Target, an ATP-dependent DNA ligase (possibly a single domain of it): MLEEYEKKRDFAKTSEPPAGGSIKNSDKPVFVVQRHDASHLHYDFRLEIDGVLKSWAVPKQPPKKAGIKRLAIQTEDHPLEYADFEGEIPEGEYGAGKVEIWDKGTFELRKREEKEIVVTLEGGELKGDYVLIRTKYGTEGKGWLFFKKAD

Starting design, a 64-residue minibinder: QSIIEKALEAVWISLREKYVKNGGGDPNETVEEFVKEILDDLKDYKKIFGIDDDTLLFLFFFAQ

Predicted structure:
Amino acid sequence: MLEEYEKKRDFAKTSEPPAGGSIKNSDKPVFVVQRHDASHLHYDFRLEIDGVLKSWAVPKQPPKKAGIKRLAIQTEDHPLEYADFEGEIPEGEYGAGKVEIWDKGTFELRKREEKEIVVTLEGGELKGDYVLIRTKYGTEGKGWLFFKKAD
Amino acid sequence: QSIIEKALEAVWISLREKYVKNGGGDPNETVEEFVKEILDDLKDYKKIFGIDDDTLLFLFFFAQ
Repeated sequence: MLEEYEKKRDFAKTSEPPAGGSIKNSDKPVFVVQRHDASHLHYDFRLEIDGVLKSWAVPKQPPKKAGIKRLAIQTEDHPLEYADFEGEIPEGEYGAGKVEIWDKGTFELRKREEKEIVVTLEGGELKGDYVLIRTKYGTEGKGWLFFKKAD
Repeated sequence: QSIIEKALEAVWISLREKYVKNGGGDPNETVEEFVKEILDDLKDYKKIFGIDDDTLLFLFFFAQ
């Protein structure tokens, strides 16, 4: 559901896409990592699940090798069109700063549970098995541990 | 030891088995090494969101 995405934005002021009938242009689900050069640099990791981009803010570059873990905050779902978004969000708007694609590709969903997601990423930078583990008991927590699975 | 550090230790204790089972890292990683790594991420989040420690704990560990 994209209500929170639309609530936070003024589409008269941002070039971000409004929610709408995005059409899948590949048989495989897509992932994207966007580098967000705002007041503090961070990355947004997004996975196409249930017809939307499930999204996490990541405070540092996603790991390219095992042994590194990131604390990721789940944010609002994004429309599928956002996977191709690059641009500048104006000062004063939610998420102001420059957004550019750092990595993009497809993935296979290996496991999806309330507290654990396992995917195989096929990107330019990120390749192999990746895991998201929820850090809180219950359904309301937004904190996840994000890491690459060792071979 | 701060309140955040104690919360992170509890997080590690509760997640260690799943993290290691999923091949996430060195099975000999100490709780201190985990806490140090995640504290560095939390420092970045305080800057990204402009929020204090209590709000950060709520977002990551105690959300409604």

The site is a patch of target strands carrying the nonpolar Ala57, Leu71, Ile73, Val131, Ile133, Leu145 and Phe147. The loops around it supply Pro59, Lys60, Lys69 and the stretch from Thr135 to Lys142. The binder has three helices, and the second lies along the target's Lys69, Leu71 and Ile73. All structures and binding effects described here come from computation, and none has been measured. Each mutant is made from the baseline, the best design so far, and compared with it.

With V11L and G24A in place, the binder is predicted to underperform the baseline by a wide margin. In the baseline, Val11 of the first helix packs on the target's Thr135, and the backbone of loop residue Gly24 hydrogen-bonds to that of the target's Gly67. The mutant has no reliable pose. Both substitutions add bulk, but neither can be blamed individually, and both are dropped.

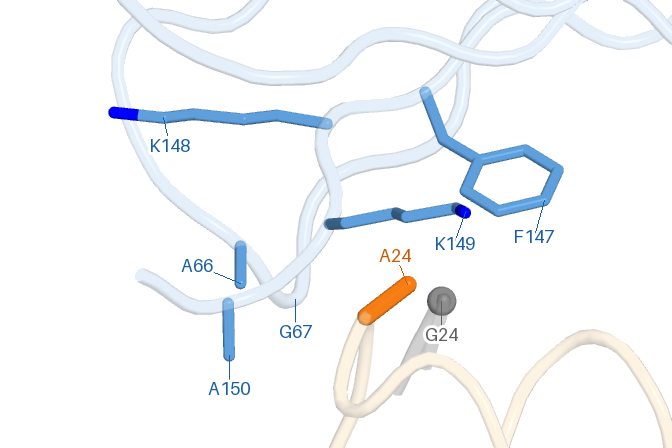
G24A, with the old residue in gray, the new one in orange and target residues, including Gly67, Phe147 and Ala150, in blue. The close-ups each come from a single predicted structure, whose polar contacts are dashed; only those that persist from model to model count as bonds in the text.

F60L is worth a look, because it improves predicted binding. Phe60, in the third helix, rests on the target's Leu71, Ile73 and Gly143. Leucine loses Leu71 but keeps the other two, along with a backbone hydrogen bond to the target's Thr135. Elsewhere, binder Leu15 reaches target Ile133 and binder Ile38 reaches target Leu145, while binder Lys18 loses its salt bridge to target Glu116. The benefit may come from this resettling more than from the leucine itself. F60L enters the baseline.

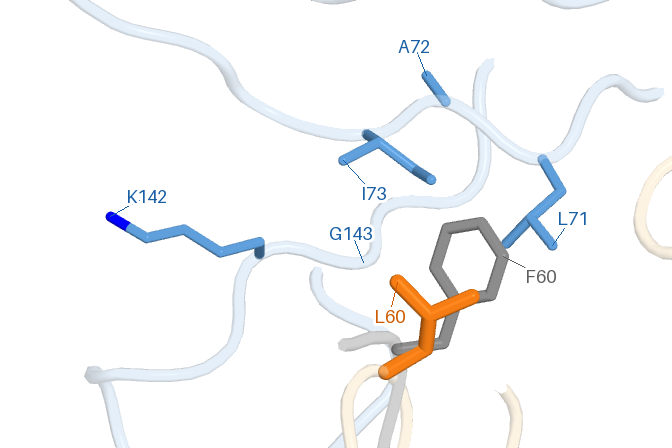
F60L beside the target's Leu71, Ile73 and Gly143.

For Y45L, the computed change in binding is an increase. Tyr45, in the second helix, hydrogen-bonds to the target backbone at Ala57, Leu71 and Ile73. Leucine gives up those bonds but still packs on the target's Pro59, Leu71 and Ile73, and the binder's Phe49 takes over the contact with Ala57. A compact hydrocarbon side chain seems to suit this nonpolar patch, perhaps because no hydroxyl has to be accommodated. The substitution is kept.

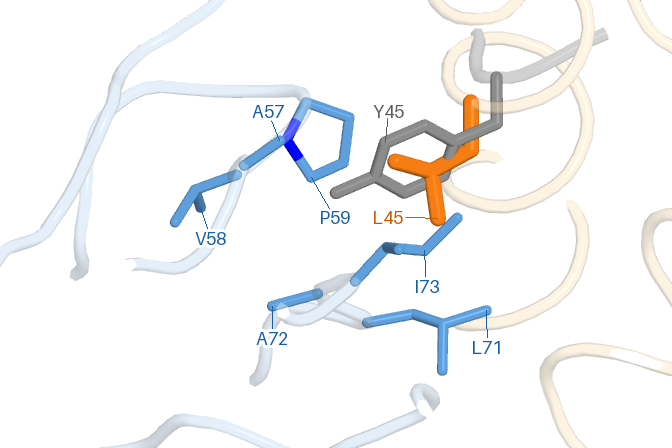
Y45L among the target's Ala57, Pro59, Leu71 and Ile73.

Introduce L60F and the model shows essentially no shift in binding. In this baseline, Leu60 already touches the target's Leu71, Ile73 and Gly143. The restored ring adds packing on the target's Ala72 and Thr135, while binder Ile38 loses target Leu145. With Leu45 present, either hydrophobic residue apparently serves, so the earlier advantage of leucine seems to depend on its surroundings. Leu60 stays.

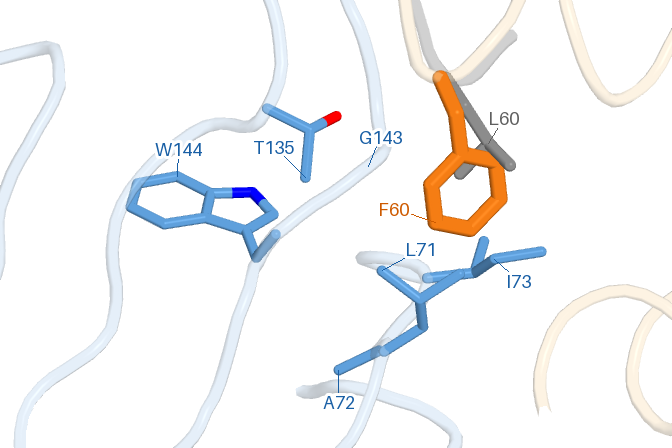
L60F with the target's Leu71, Ala72, Ile73 and Thr135.

Once L42R is made, the binder is expected to grip the target far more loosely than the baseline does. Leu42, in the second helix, packs on the target's Leu71, whereas the arginine mutant cannot be placed with confidence. A long, charged side chain is probably hard to house against this nonpolar residue. The baseline is unchanged.

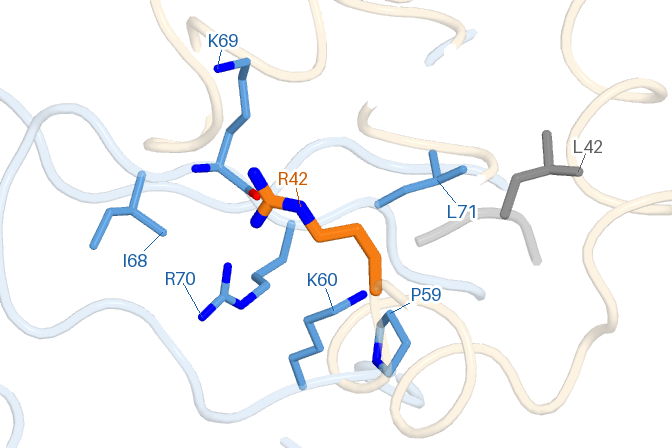
L42R laid onto the earlier design's pose, near the target's Pro59, Arg70 and Leu71.

Carrying E29K, the binder roughly matches the baseline in predicted binding. Loop residue Glu29 forms a salt bridge with the target's Lys69, and lysine puts a like charge there instead. Some packing on the target's Leu71 and Leu145 goes, while binder Val11 gains target Thr135 and binder Leu59 gains target Ile73. The bridge appears dispensable, perhaps because a loop side chain can turn toward water. Glu29 is retained.

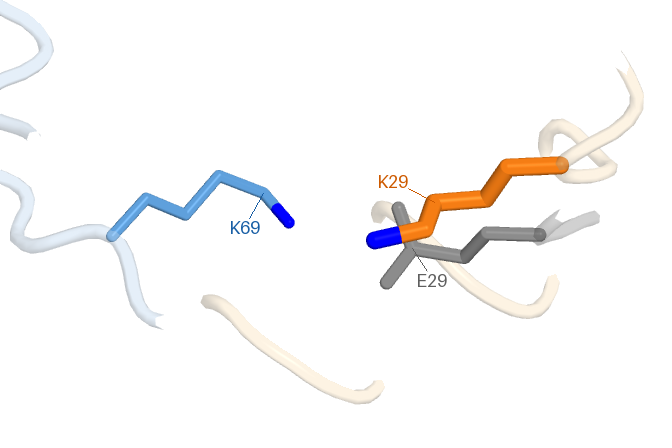
E29K next to the target's Lys69.

G24F deserves attention, because it severely impairs modelled binding. Gly24 only grazes the target's Phe147, while phenylalanine spreads over the target's Val118, Asp129, Val131, Phe147 and Lys149. Meanwhile binder Tyr19 comes away from target Lys69 and Leu145, and binder Leu15 from target Thr135. The contacts do not settle the cause, though a bulky ring may strain this glycine-rich loop. The mutant is discarded.

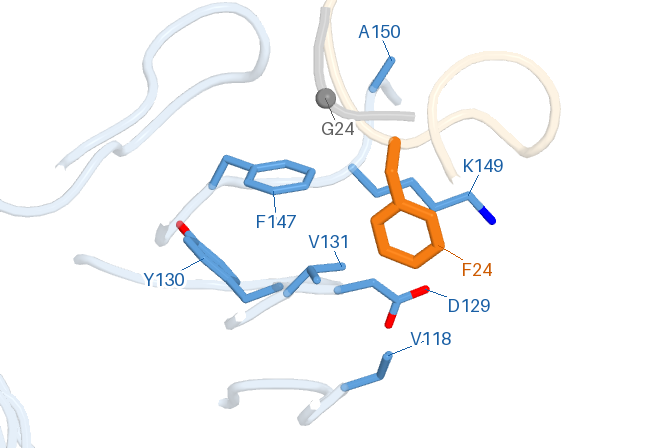
G24F against the target's Val118, Asp129, Val131, Phe147 and Lys149.

The predicted effect of Q64F on binding is negligible. Gln64, the binder's last residue, brushes the target's Lys136 and Glu140, and phenylalanine brushes only Glu140. A ring at this loosely engaged end seems to find nothing to bury itself against, and it is not adopted.

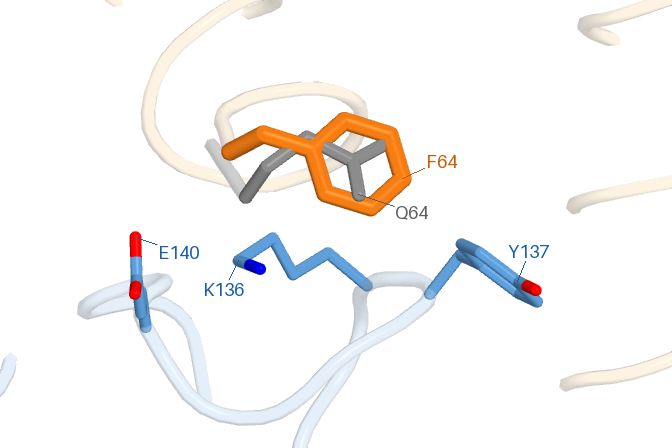
Q64F near the target's Lys136, Tyr137 and Glu140.

Put in G24D and computed binding stays about where it was. Where glycine made little contact, aspartate forms a salt bridge with the target's Lys149 and a backbone hydrogen bond with its Ala150. The binder's Leu15 and Tyr19 lose the same contacts as in G24F, so those losses alone cannot explain that mutant's decline. A small acid may fit this lysine-bearing edge more easily than a ring does, but it brings no net benefit, and Gly24 remains.

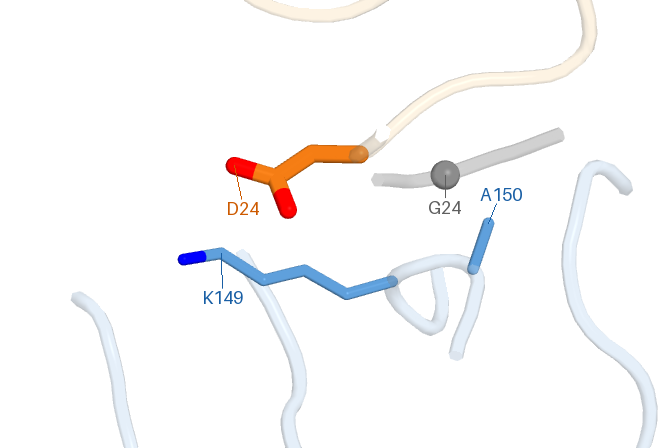
G24D with the target's Lys149 and Ala150, the old binder laid onto the new pose.

After L42H, the binder is predicted to hold the target much more loosely than the baseline does. Histidine replaces the leucine that rests on the target's Leu71, and no dependable pose emerges. Together with L42R, this suggests that a sizeable polar side chain fits poorly here, even one that is often uncharged. Histidine is set aside.

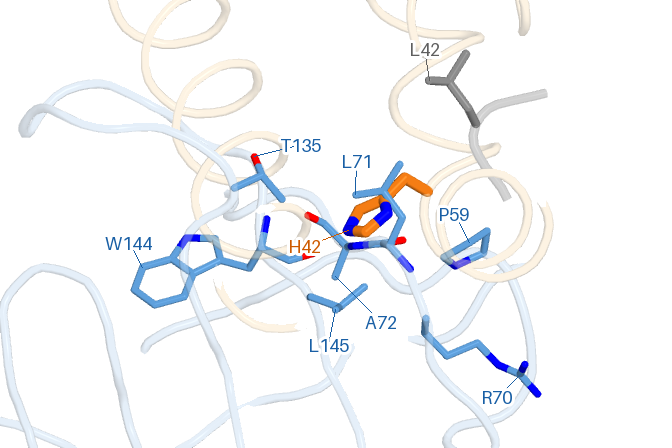
L42H laid onto the earlier design's pose, near the target's Pro59, Leu71 and Leu145.

With L42A in place, the binder outperforms the baseline in predicted binding. Alanine hardly reaches the target's Leu71, so leucine's packing there appears unnecessary. In the third helix, binder Leu59 gains target Ile73, and binder Leu60 trades packing on target Gly143 for backbone hydrogen bonds to Lys142 and Gly143. A small nonpolar residue may leave room for that helix to settle, which would also fit the results for arginine and histidine. L42A is carried forward.

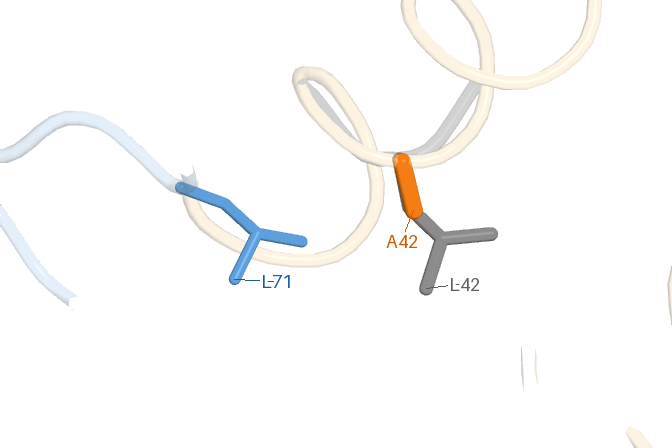
L42A beside the target's Leu71.

The pair A10R and G23M is worth a look, because it improves computed binding. Ala10, in the first helix, has no consistent target contact, while arginine lies against the target's Tyr137. In the following loop, Gly23 offers a backbone hydrogen bond to the target's Ala150, and methionine instead packs on the target's Val131, Ile133 and Phe147. Arginine pairs well with aromatic rings and flexible methionine with nonpolar surfaces, so either or both could be responsible. Both join the baseline.

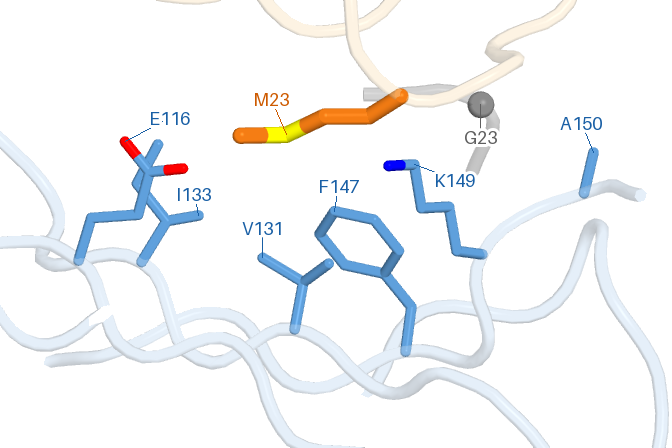
G23M with the target's Val131, Ile133, Phe147 and Ala150.

For E37W, the modelled change in binding is a large decrease. Glu37, in the second helix, engages the target's Lys69 through packing, a salt bridge and a hydrogen bond to its backbone. The tryptophan mutant has no trustworthy pose. Losing the carboxylate, adding a large ring or both may be the cause. Glu37 stays.

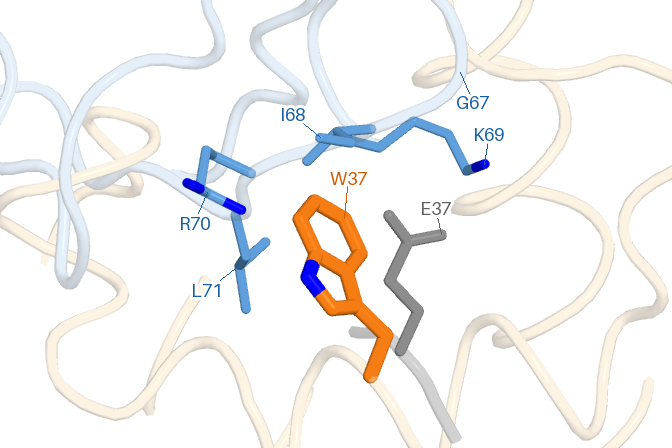
E37W laid onto the earlier design's pose, by the target's Ile68, Lys69 and Arg70.

Introduce A7R and the result is a steep decline in predicted binding. Ala7, in the first helix, sits against the target's Tyr137, but arginine finds no lasting partner. Binder Arg10 also loses Tyr137, and binder Leu15 loses target Ile133. The long side chain probably cannot fit where the methyl group does and displaces the helix. It is not kept.

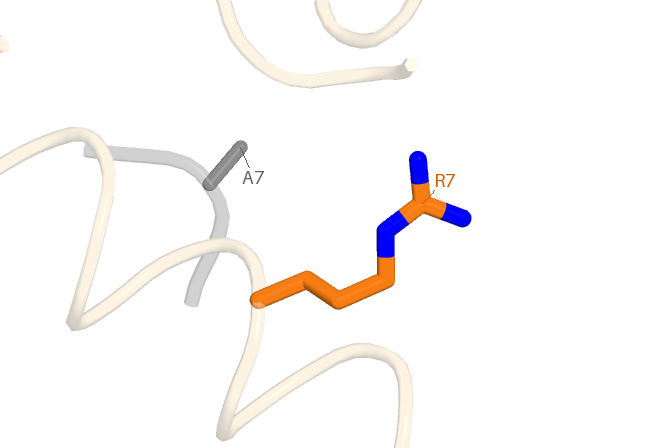
A7R, with the old binder laid onto the new pose and no target residue close enough to draw.

Once K18E is made, the binder is expected to grip the target about as tightly as the baseline does. Lys18, in the first helix, packs on the target's Ile133 and forms a salt bridge with its Glu116, but also lies near its Lys111. Glutamate loses these contacts and faces a like charge in Glu116. With both charges on the target nearby, neither sign may have a clear advantage. Lys18 is retained.

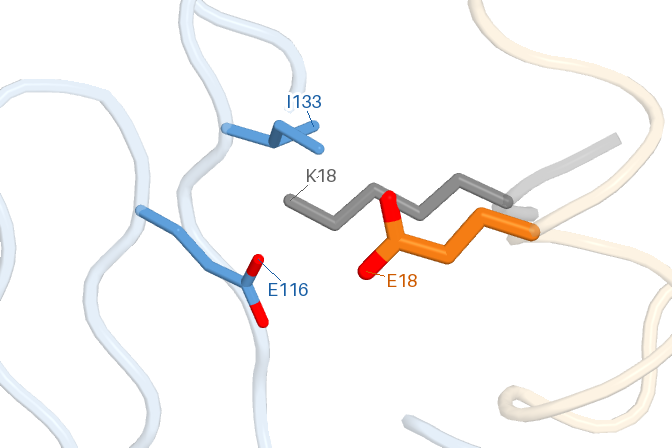
K18E near the target's Glu116 and Ile133.

With L59A, the binder falls far short of the baseline in computed binding. Leu59 packs on the target's Ile73 and makes a backbone hydrogen bond to its Lys142, and alanine keeps neither. Binder Leu60 leaves target Leu71 and Ile73, while binder Phe61 moves onto target Leu71 and Gly143. The leucine side chain seems to hold the third helix in register, so even backbone bonding suffers without it. The baseline keeps Leu59.

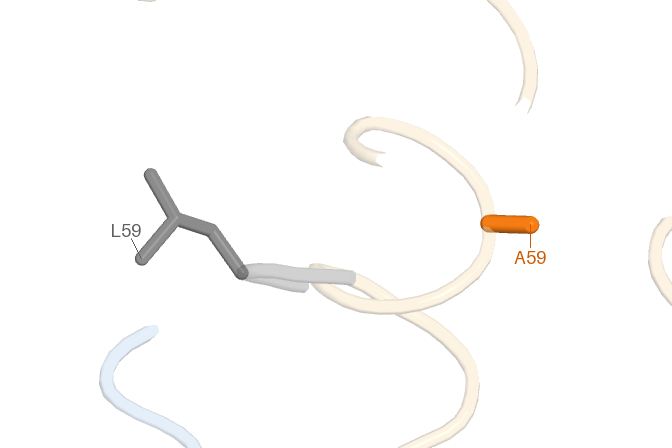
L59A, with the old binder laid onto the new pose and no target residue near enough to show.

F34L merits attention, because it greatly weakens predicted binding. Phe34, in the second helix, packs on the target's Lys69 and Leu145, and the leucine mutant yields no credible pose. Leucine is also hydrophobic, so the ring's reach or flat shape probably matters, whether to the interface or to the binder's own fold. Phe34 stays.

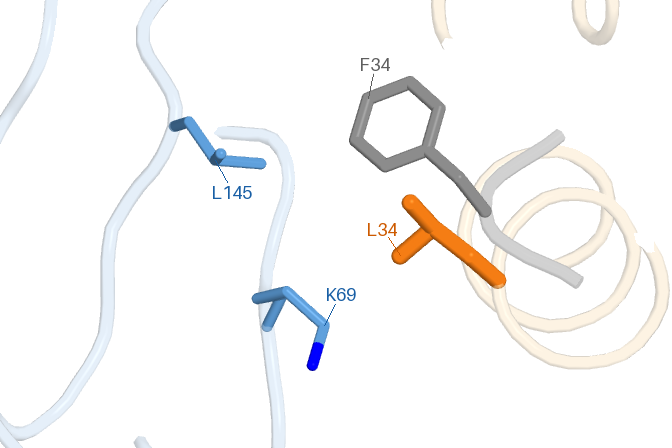
F34L with the target's Lys69 and Leu145.

The best design overall carries A10R, G23M, L42A, Y45L and F60L. It has a confidently modelled interface and is predicted to bind far better than the starting design.

Final design: QSIIEKALERVWISLREKYVKNMGGDPNETVEEFVKEILDDAKDLKKIFGIDDDTLLFLLFFAQ

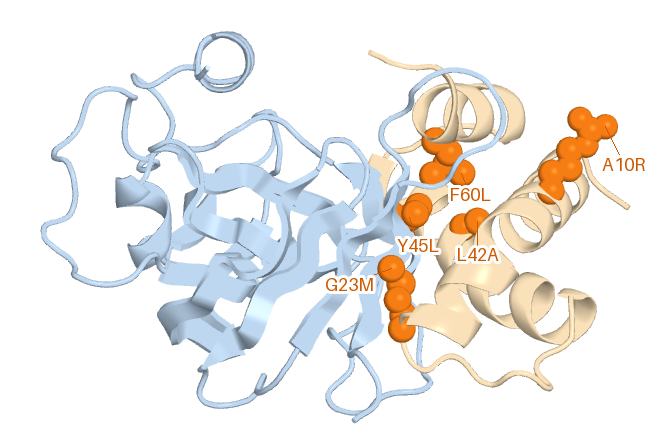
The whole final complex, with the target in pale blue, the binder in pale orange and the side chains that differ from the start as orange spheres.

The predictions favor a binder that covers the target's Pro59, Leu71 and Ile73 with nonpolar side chains: leucine at binder positions 45 and 59, and leucine or phenylalanine at 60. They favor a small alanine at 42, which appears to let the third helix form backbone bonds with the target's Lys142 and Gly143. Around the target's Lys69, they favor keeping the binder's aromatic Phe34 and acidic Glu37. At the target's Tyr137 they favor a small residue at binder position 7. Arg10 on that same ring and Met23 on the target's Val131, Ile133 and Phe147 are supported only as a pair.

The charges at binder positions 18 and 29 and the side chain at 64 make little predicted difference, and position 24 accepts glycine or aspartate. The models argue against arginine or histidine at 42, arginine at 7, phenylalanine at 24, tryptophan at 37, V11L combined with G24A, and shrinking Phe34 or Leu59.